Reshaping a nanobody interface against a fungal DRBM protein

The target was a DRBM domain-containing protein from Peniophora sp. CBMAI 1063, possibly a single domain of it, and the binder was a nanobody (VHH).

Target sequence: MSSEYQEGIDYIMLLNNNLGRTRQLQGFQWQLTQNGPPNAPVHHAIALLNGQVIGHSEGKSRNAAKRRAAFFALVHLRHL

Starting nanobody: EVQLVESGGGLVRAGGSLRLSCAASLRTLSLRSYVMGWFRQDPGKEREFVAAIVWSIGITSYPDSVKGRFTISKDNARNAVYLQMNNLKPEDTAVYYCAVQNFDDSSRTAEYYWGQGTQVTVSS

A model of the two together, with the target as the first chain:
Amino acid sequence: MSSEYQEGIDYIMLLNNNLGRTRQLQGFQWQLTQNGPPNAPVHHAIALLNGQVIGHSEGKSRNAAKRRAAFFALVHLRHL
Amino acid sequence: EVQLVESGGGLVRAGGSLRLSCAASLRTLSLRSYVMGWFRQDPGKEREFVAAIVWSIGITSYPDSVKGRFTISKDNARNAVYLQMNNLKPEDTAVYYCAVQNFDDSSRTAEYYWGQGTQVTVSS
Repeated sequence: MSSEYQEGIDYIMLLNNNLGRTRQLQGFQWQLTQNGPPNAPVHHAIALLNGQVIGHSEGKSRNAAKRRAAFFALVHLRHL
Repeated sequence: EVQLVESGGGLVRAGGSLRLSCAASLRTLSLRSYVMGWFRQDPGKEREFVAAIVWSIGITSYPDSVKGRFTISKDNARNAVYLQMNNLKPEDTAVYYCAVQNFDDSSRTAEYYWGQGTQVTVSS
């Protein structure tokens, strides 16, 4: 499995599938927020497992941040 | 390279308080991708997550075992985090480790950098 982020891979789906398979969905949650100037907002996605940050990223859109954070969460869980 | 130095551990009676400090020696000034936090460990066991702060936005997170008793905070000017531990219990006894995790785009793994640890002992 590649350890580099690749566009076109649905890391959010892969993460959900892996958490379901390993029965960790109950302890998992997204925290999504934004900051920065109104004309150039910065979106943040934080993947939490039992309160621990297992993935985090910024992006120009909510989904871009979420996809990249999901990639890091999969790396943390050793599925990538 | 990151170097982390913890301090503030010691012996305290149950119900007491301690404040741990961790100073980071970072060569880069940007901590956008960094999550700093605290873990603790009993001998022969895996490290247990205690607290985290997302550096860029100041969001904090805790497991249920310490929520409401422990508070993590940061000092941007000093590249430091603190752990305020209130209402301490004997089961909080452990070596406490400061940790930094980088979620940078160029990273191949979510690597942790660890401090040397500081002992906290809570007596009855």

Nothing here was measured: the structures were computed, and every effect on binding was a prediction drawn from them. Residues are numbered sequentially along each chain, not by an antibody scheme.

The starting nanobody sat mainly against the target's strands. From CDR2, Val54 rested on target Ile46 and His56, Ile57 on His44, and Ile59 on Ile46, while Ser61 hydrogen-bonded to the backbone of target Gly51. Framework residues Phe39 and Phe49 met target Gln52, and Val35 of CDR1 met target Val53. In CDR3, Phe103 spanned the target from Val53 through His56 to the helix residue Phe72, and Tyr112 hydrogen-bonded to target Gln52. Binder Asp105 and Arg108 formed salt bridges with target Arg68 and Glu4, respectively.

1. S56L, in CDR2, was predicted to impair binding. The serine had only grazed target His44, His56 and Glu58, and the leucine did no more than graze His44 and Glu58. The added hydrophobic bulk apparently found nowhere to bury itself among these polar residues, and the starting design was retained.

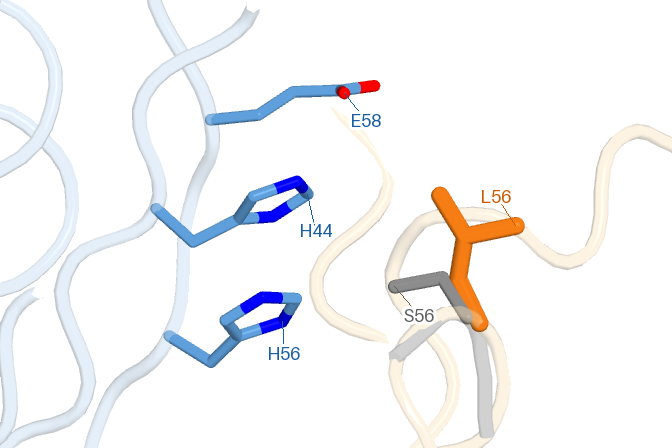
S56L beside target His44, His56 and Glu58, with the old side chain in gray, the new one in orange and target residues in blue. Throughout, dashed lines are the polar contacts of just the one model drawn; only those that persist from model to model count as bonds in the text.

2. T109S, in CDR3, was expected to enhance affinity. The threonine had made no consistent contact with the target, whereas the serine settled against Phe72 on the target's helix. Removing a methyl group may have let the loop approach the ring more closely. This variant became the best design so far.

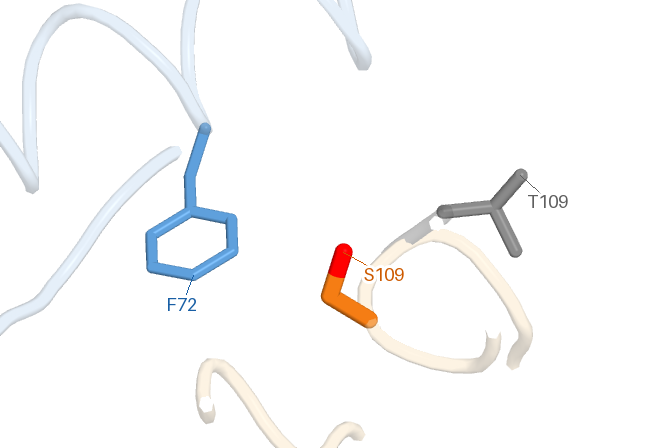
T109S near target Phe72, with the old binder laid onto the new pose.

3. R32K, in CDR1, left predicted binding about the same. The arginine had rested on target Glu58 and formed a salt bridge with it; the lysine kept the packing without the bridge. That suggested this particular bridge mattered little, at least while a positive charge remained nearby. Arg32 stayed.

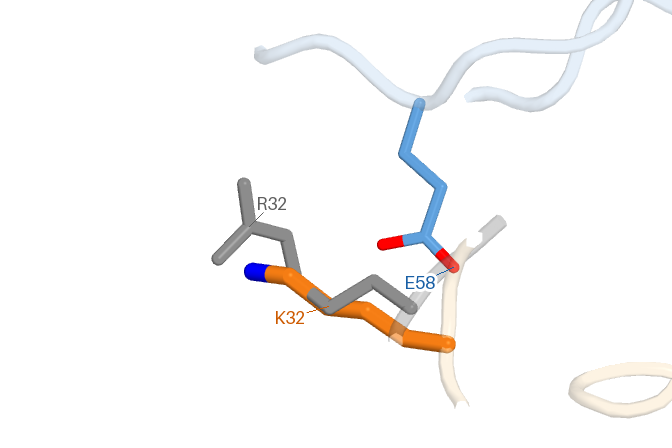
R32K beside target Glu58.

4. A52V, in CDR2, was predicted to destabilize the complex greatly. The alanine had lightly touched target Val53, but with valine the nanobody could not be placed reliably on the target. A branched side chain may have crowded a tight space, although there were no dependable new contacts to confirm this. Ala52 was kept.

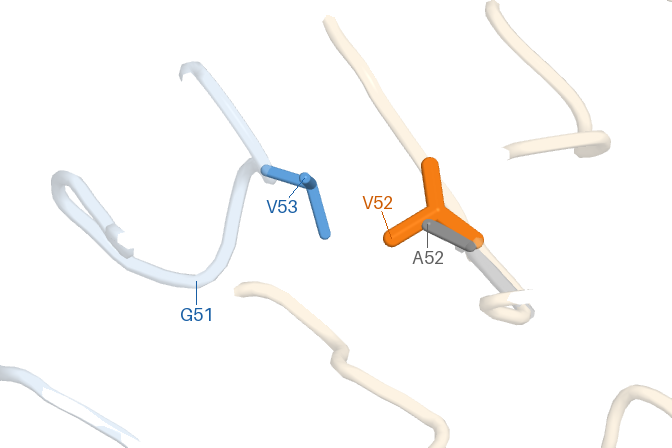
A52V near target Gly51 and Val53, with the variant laid onto the earlier design's pose.

5. With D105R, in CDR3, the nanobody was predicted to bind better. In the design carrying Ser109, Asp105 no longer bridged to target Arg68 and only brushed Phe72. The arginine hydrogen-bonded to the backbone of target Glu58, lay against target Arg68 and made a backbone hydrogen bond to it. Binder Arg108 also regained its salt bridge with target Glu4. These gains seemingly outweighed the cost of bringing positive charges together, and the replacement was carried forward.

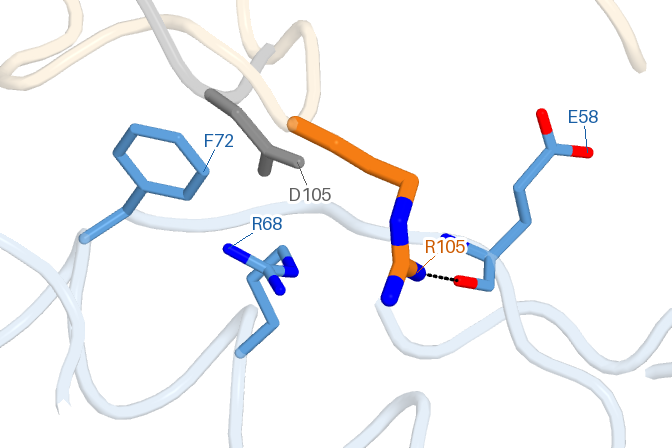
D105R among target Glu58, Arg68 and Phe72.

6. R105Y, at the same position, was inferior by the score to the best design so far. The tyrosine gave up the arginine's hydrogen bonds to target Glu58 and Arg68 and only skimmed Arg68. A rigid ring was probably a poor substitute for a long, flexible hydrogen-bond donor, and it was dropped.

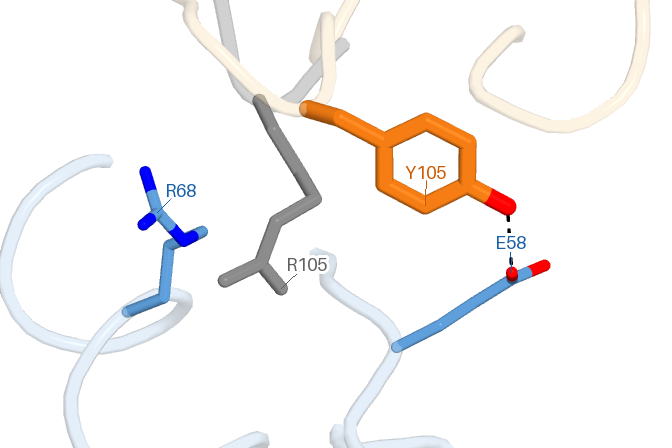
R105Y with target Glu58 and Arg68.

7. R105Q was expected to reduce affinity. The glutamine still packed against target Arg68 and hydrogen-bonded to it, now without charge repulsion, but the bond to the backbone of target Glu58 was gone. Aspartate, tyrosine and glutamine all lacked that link, which suggested that reaching Glu58 was part of arginine's advantage. Arg105 remained.

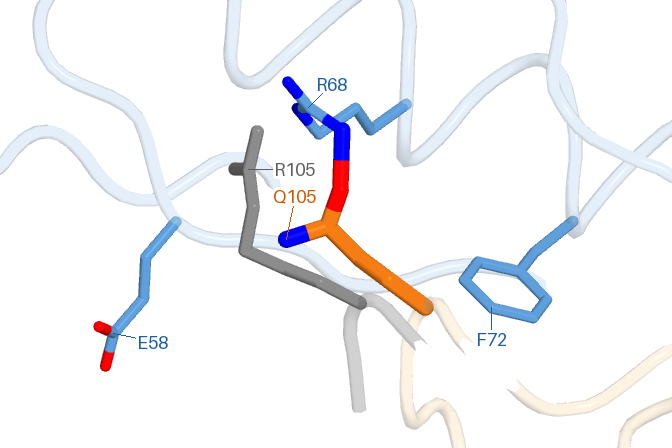
R105Q alongside target Glu58, Arg68 and Phe72.

8. F103I, in CDR3, was predicted to impair binding severely. The phenylalanine had covered target Val53, Ile54, Gly55, His56 and Phe72, whereas the isoleucine reached only Gly55. Binder Arg105 also came away from target Arg68. Glycine leaves a strand's backbone exposed, and a broad ring probably covered that surface better than a shorter, branched chain. Phe103 was retained.

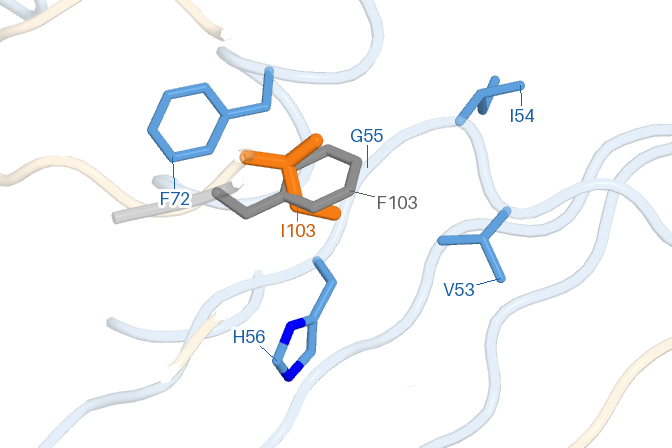
F103I against target Val53, Ile54, Gly55, His56 and Phe72.

9. The Q101L variant, altered near the base of CDR3, was predicted to bind far worse and was set aside. The glutamine had only brushed target Val53, and the leucine brushed Val53 and His76. These contacts did not explain so large a loss; the polar amide may have helped to shape the loop.

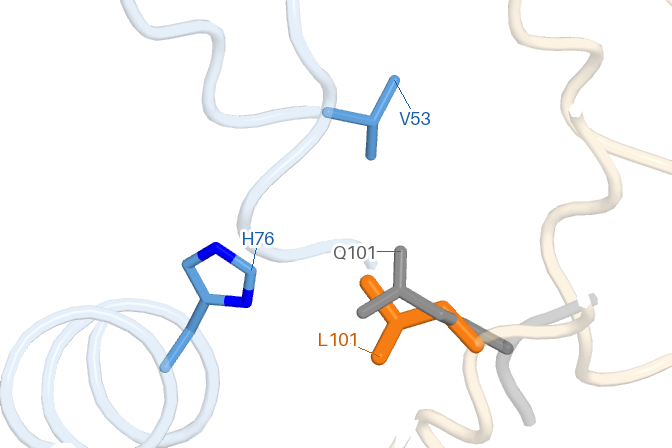
Q101L near target Val53 and His76.

10. S61D, in CDR2, was expected to reduce affinity sharply. The serine had hydrogen-bonded to the backbone of Gly51 in a target loop, and the aspartate variant gave no trustworthy binding arrangement. A hydroxyl can donate a hydrogen bond to a backbone carbonyl while a charged carboxylate cannot, which offered a plausible reason. Ser61 stayed.

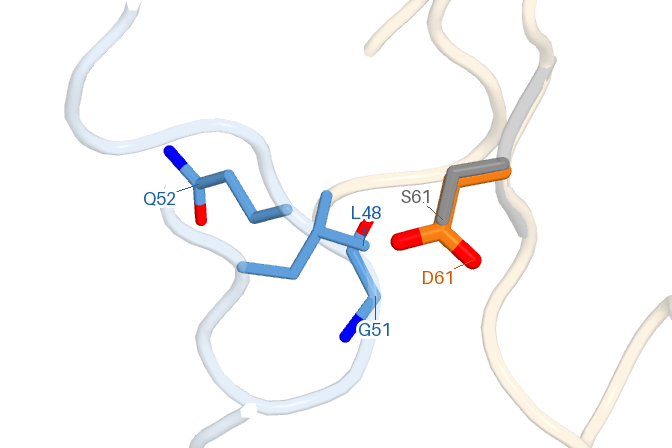
S61D near target Leu48, Gly51 and Gln52, with the variant laid onto the earlier design's pose.

11. Y112D, late in CDR3, was predicted to destabilize the complex markedly. The tyrosine had hydrogen-bonded to target Gln52, while the aspartate, probably too short to reach, held no lasting contact with the target. A new hydrogen bond between binder Gln101 and target His76 did not compensate, so Tyr112 was kept.

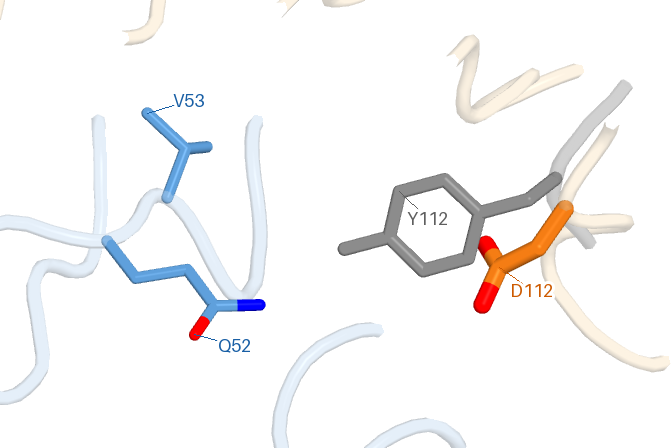
Y112D beside target Gln52 and Val53.

12. E111H, in CDR3, was far inferior by the score and was not adopted. Neither side chain engaged the target consistently, yet binder Phe103 lost its packing on target Val53, Arg108 its salt bridge with target Glu4, and Tyr112 its hydrogen bond to target Gln52. The glutamate may therefore have supported the loop shape that presented these residues.

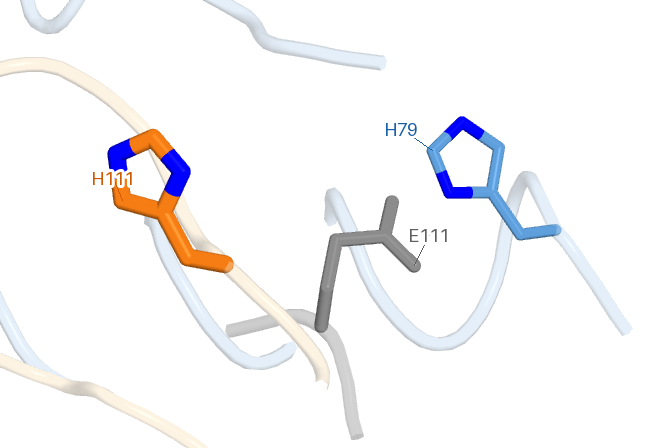
E111H shown with target His79.

13. S33F, in CDR1, made no appreciable difference to predicted affinity. The serine had grazed target His56, and the phenylalanine lay against target Glu58 instead. Setting a hydrophobic ring on a charged residue presumably offered little net benefit, and Ser33 remained.

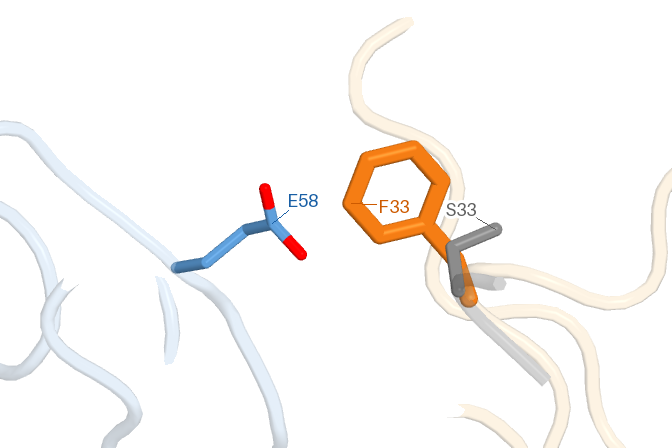
S33F next to target Glu58.

14. V35Y, in CDR1, was predicted to impair binding greatly. The valine had rested on target Val53; the tyrosine added packing on target Ile54 and a hydrogen bond to His76, but the nanobody shifted. Binder Val54 now met target Val53, and Arg108 and Ala110 formed backbone hydrogen bonds with target Tyr5 and Ser3. Meanwhile, binder Phe103 lost target Val53, Ile54 and Gly55. Displacing that ring probably cost more than the new contacts returned, and Val35 was retained.

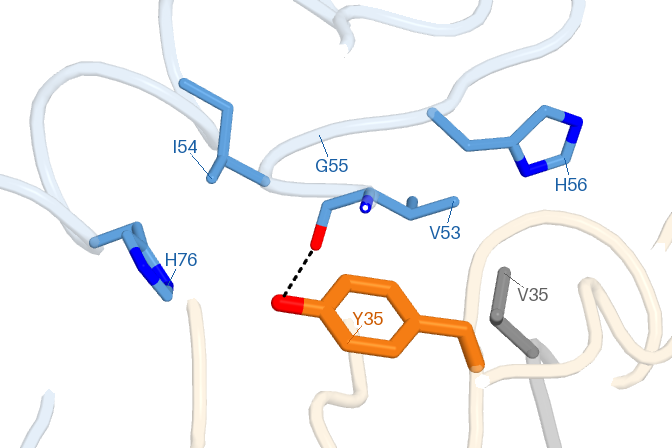
V35Y among target Val53, Ile54, Gly55, His56 and His76.

15. R108Y, in CDR3, was about level by the score with the best design so far. The arginine had packed against target Glu4 and formed a salt bridge with it, whereas the tyrosine lay against target Glu4, Tyr5 and Phe71. Aromatic packing appeared roughly to repay the lost charge pair, and the replacement was not carried forward.

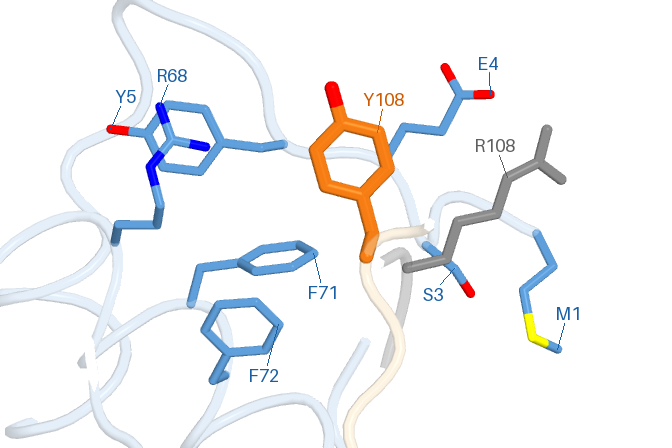
R108Y with target Met1, Ser3, Glu4, Tyr5, Arg68, Phe71 and Phe72.

16. With A110F, in CDR3, the nanobody was predicted to bind much worse. The alanine had just touched target Phe72, and the phenylalanine pressed against Phe72 and Val75 on the target's helix. The added contact did not account for the decline, though the bulk may have strained the loop. Ala110 stayed.

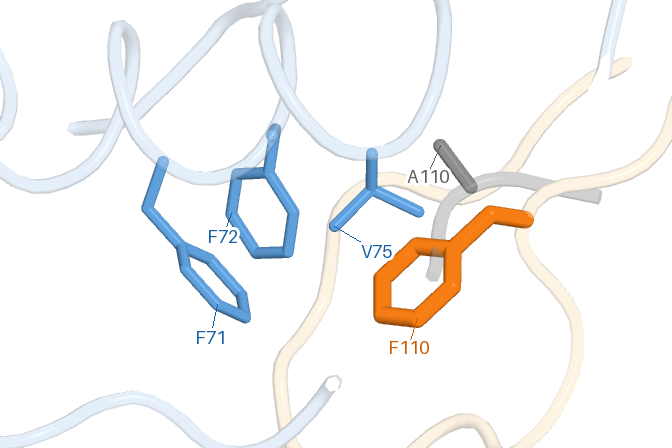
A110F beside target Phe71, Phe72 and Val75.

17. V54T, in CDR2, was expected to reduce affinity steeply. Like the valine, the threonine rested on target Ile46 and His56. Elsewhere, binder Val35 gained contact with target His56, and Arg108 lost its salt bridge with target Glu4. Since the side chains are similar in shape, burying a hydroxyl in place of a methyl was a possible cause. Val54 was kept.

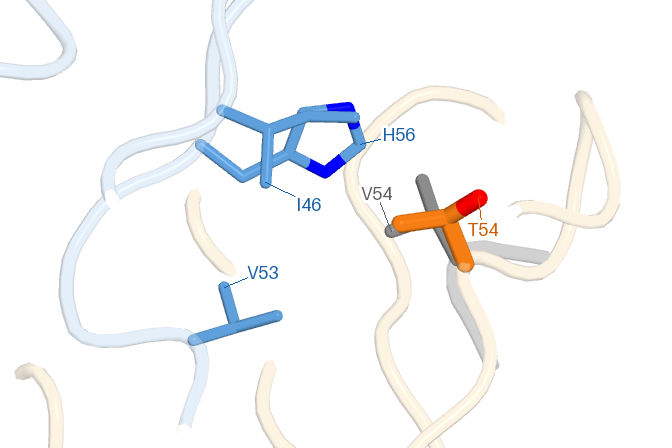
V54T near target Ile46, Val53 and His56.

18. R108W, in CDR3, was predicted to stabilize the complex. The tryptophan gave up the arginine's salt bridge with target Glu4 and nestled against target Tyr5, Arg68, Phe71 and Phe72. Binder Arg105 also gained a salt bridge with target Glu58 and packing on Phe72. The larger ring system covered more of the helix than tyrosine had, which may explain their different outcomes. This variant became the best design so far.

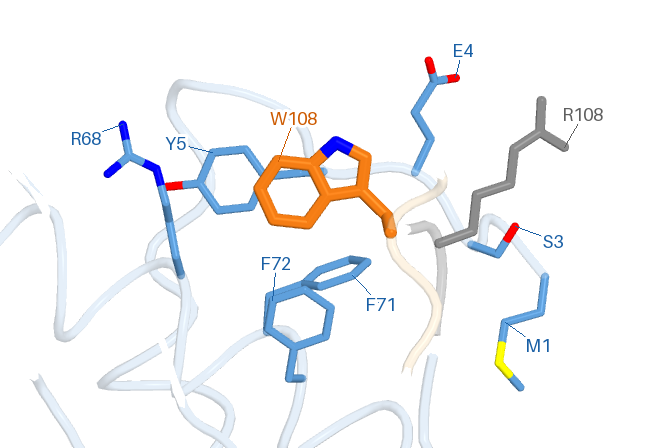
R108W with target Met1, Ser3, Glu4, Tyr5, Arg68, Phe71 and Phe72.

The best design overall carried T109S + D105R + R108W. It was predicted to bind far better than the starting nanobody, and its interface was modelled with confidence.

Final nanobody: EVQLVESGGGLVRAGGSLRLSCAASLRTLSLRSYVMGWFRQDPGKEREFVAAIVWSIGITSYPDSVKGRFTISKDNARNAVYLQMNNLKPEDTAVYYCAVQNFDRSSWSAEYYWGQGTQVTVSS

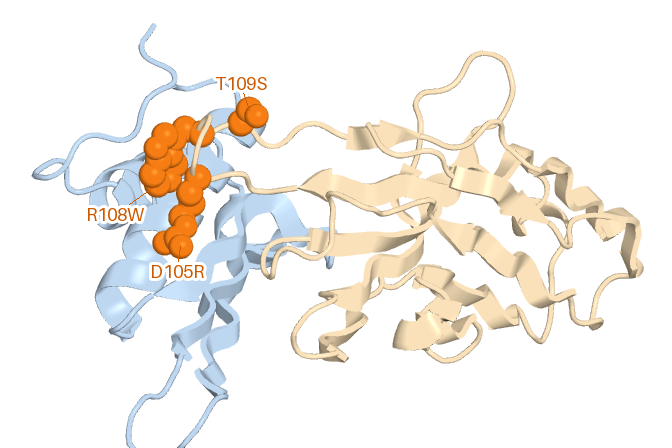
The whole final complex, with the target in pale blue, the binder in pale orange and the side chains that differ from the start as orange spheres.

Against this target, the predictions favored a binder that covered the strands while fitting CDR3 closely to the helix. On the binder, that meant an aromatic ring at 103 across target Val53 to His56 and Phe72, a long, positive hydrogen-bond donor at 105 reaching target Glu58, a large aromatic at 108 against target Tyr5, Phe71 and Phe72, and a small serine at 109. They also favored compact, nonpolar valines at binder positions 35 and 54, with Ser61 and Tyr112 supplying hydrogen bonds to target Gly51 and Gln52. Binder Phe39, Phe49, Ile57 and Ile59 provided further packing but were never varied.

The predictions disfavored extra bulk at binder positions 35, 52, 56 and 110, a hydroxyl at 54, and aspartate at 61 or 112. They also argued for care with binder Gln101 and Glu111, where the replacements tried were costly despite little or no direct contact. Added contacts alone did not ensure better predicted binding: the gains all came from refitting the middle of CDR3 while the hold on the strands was preserved.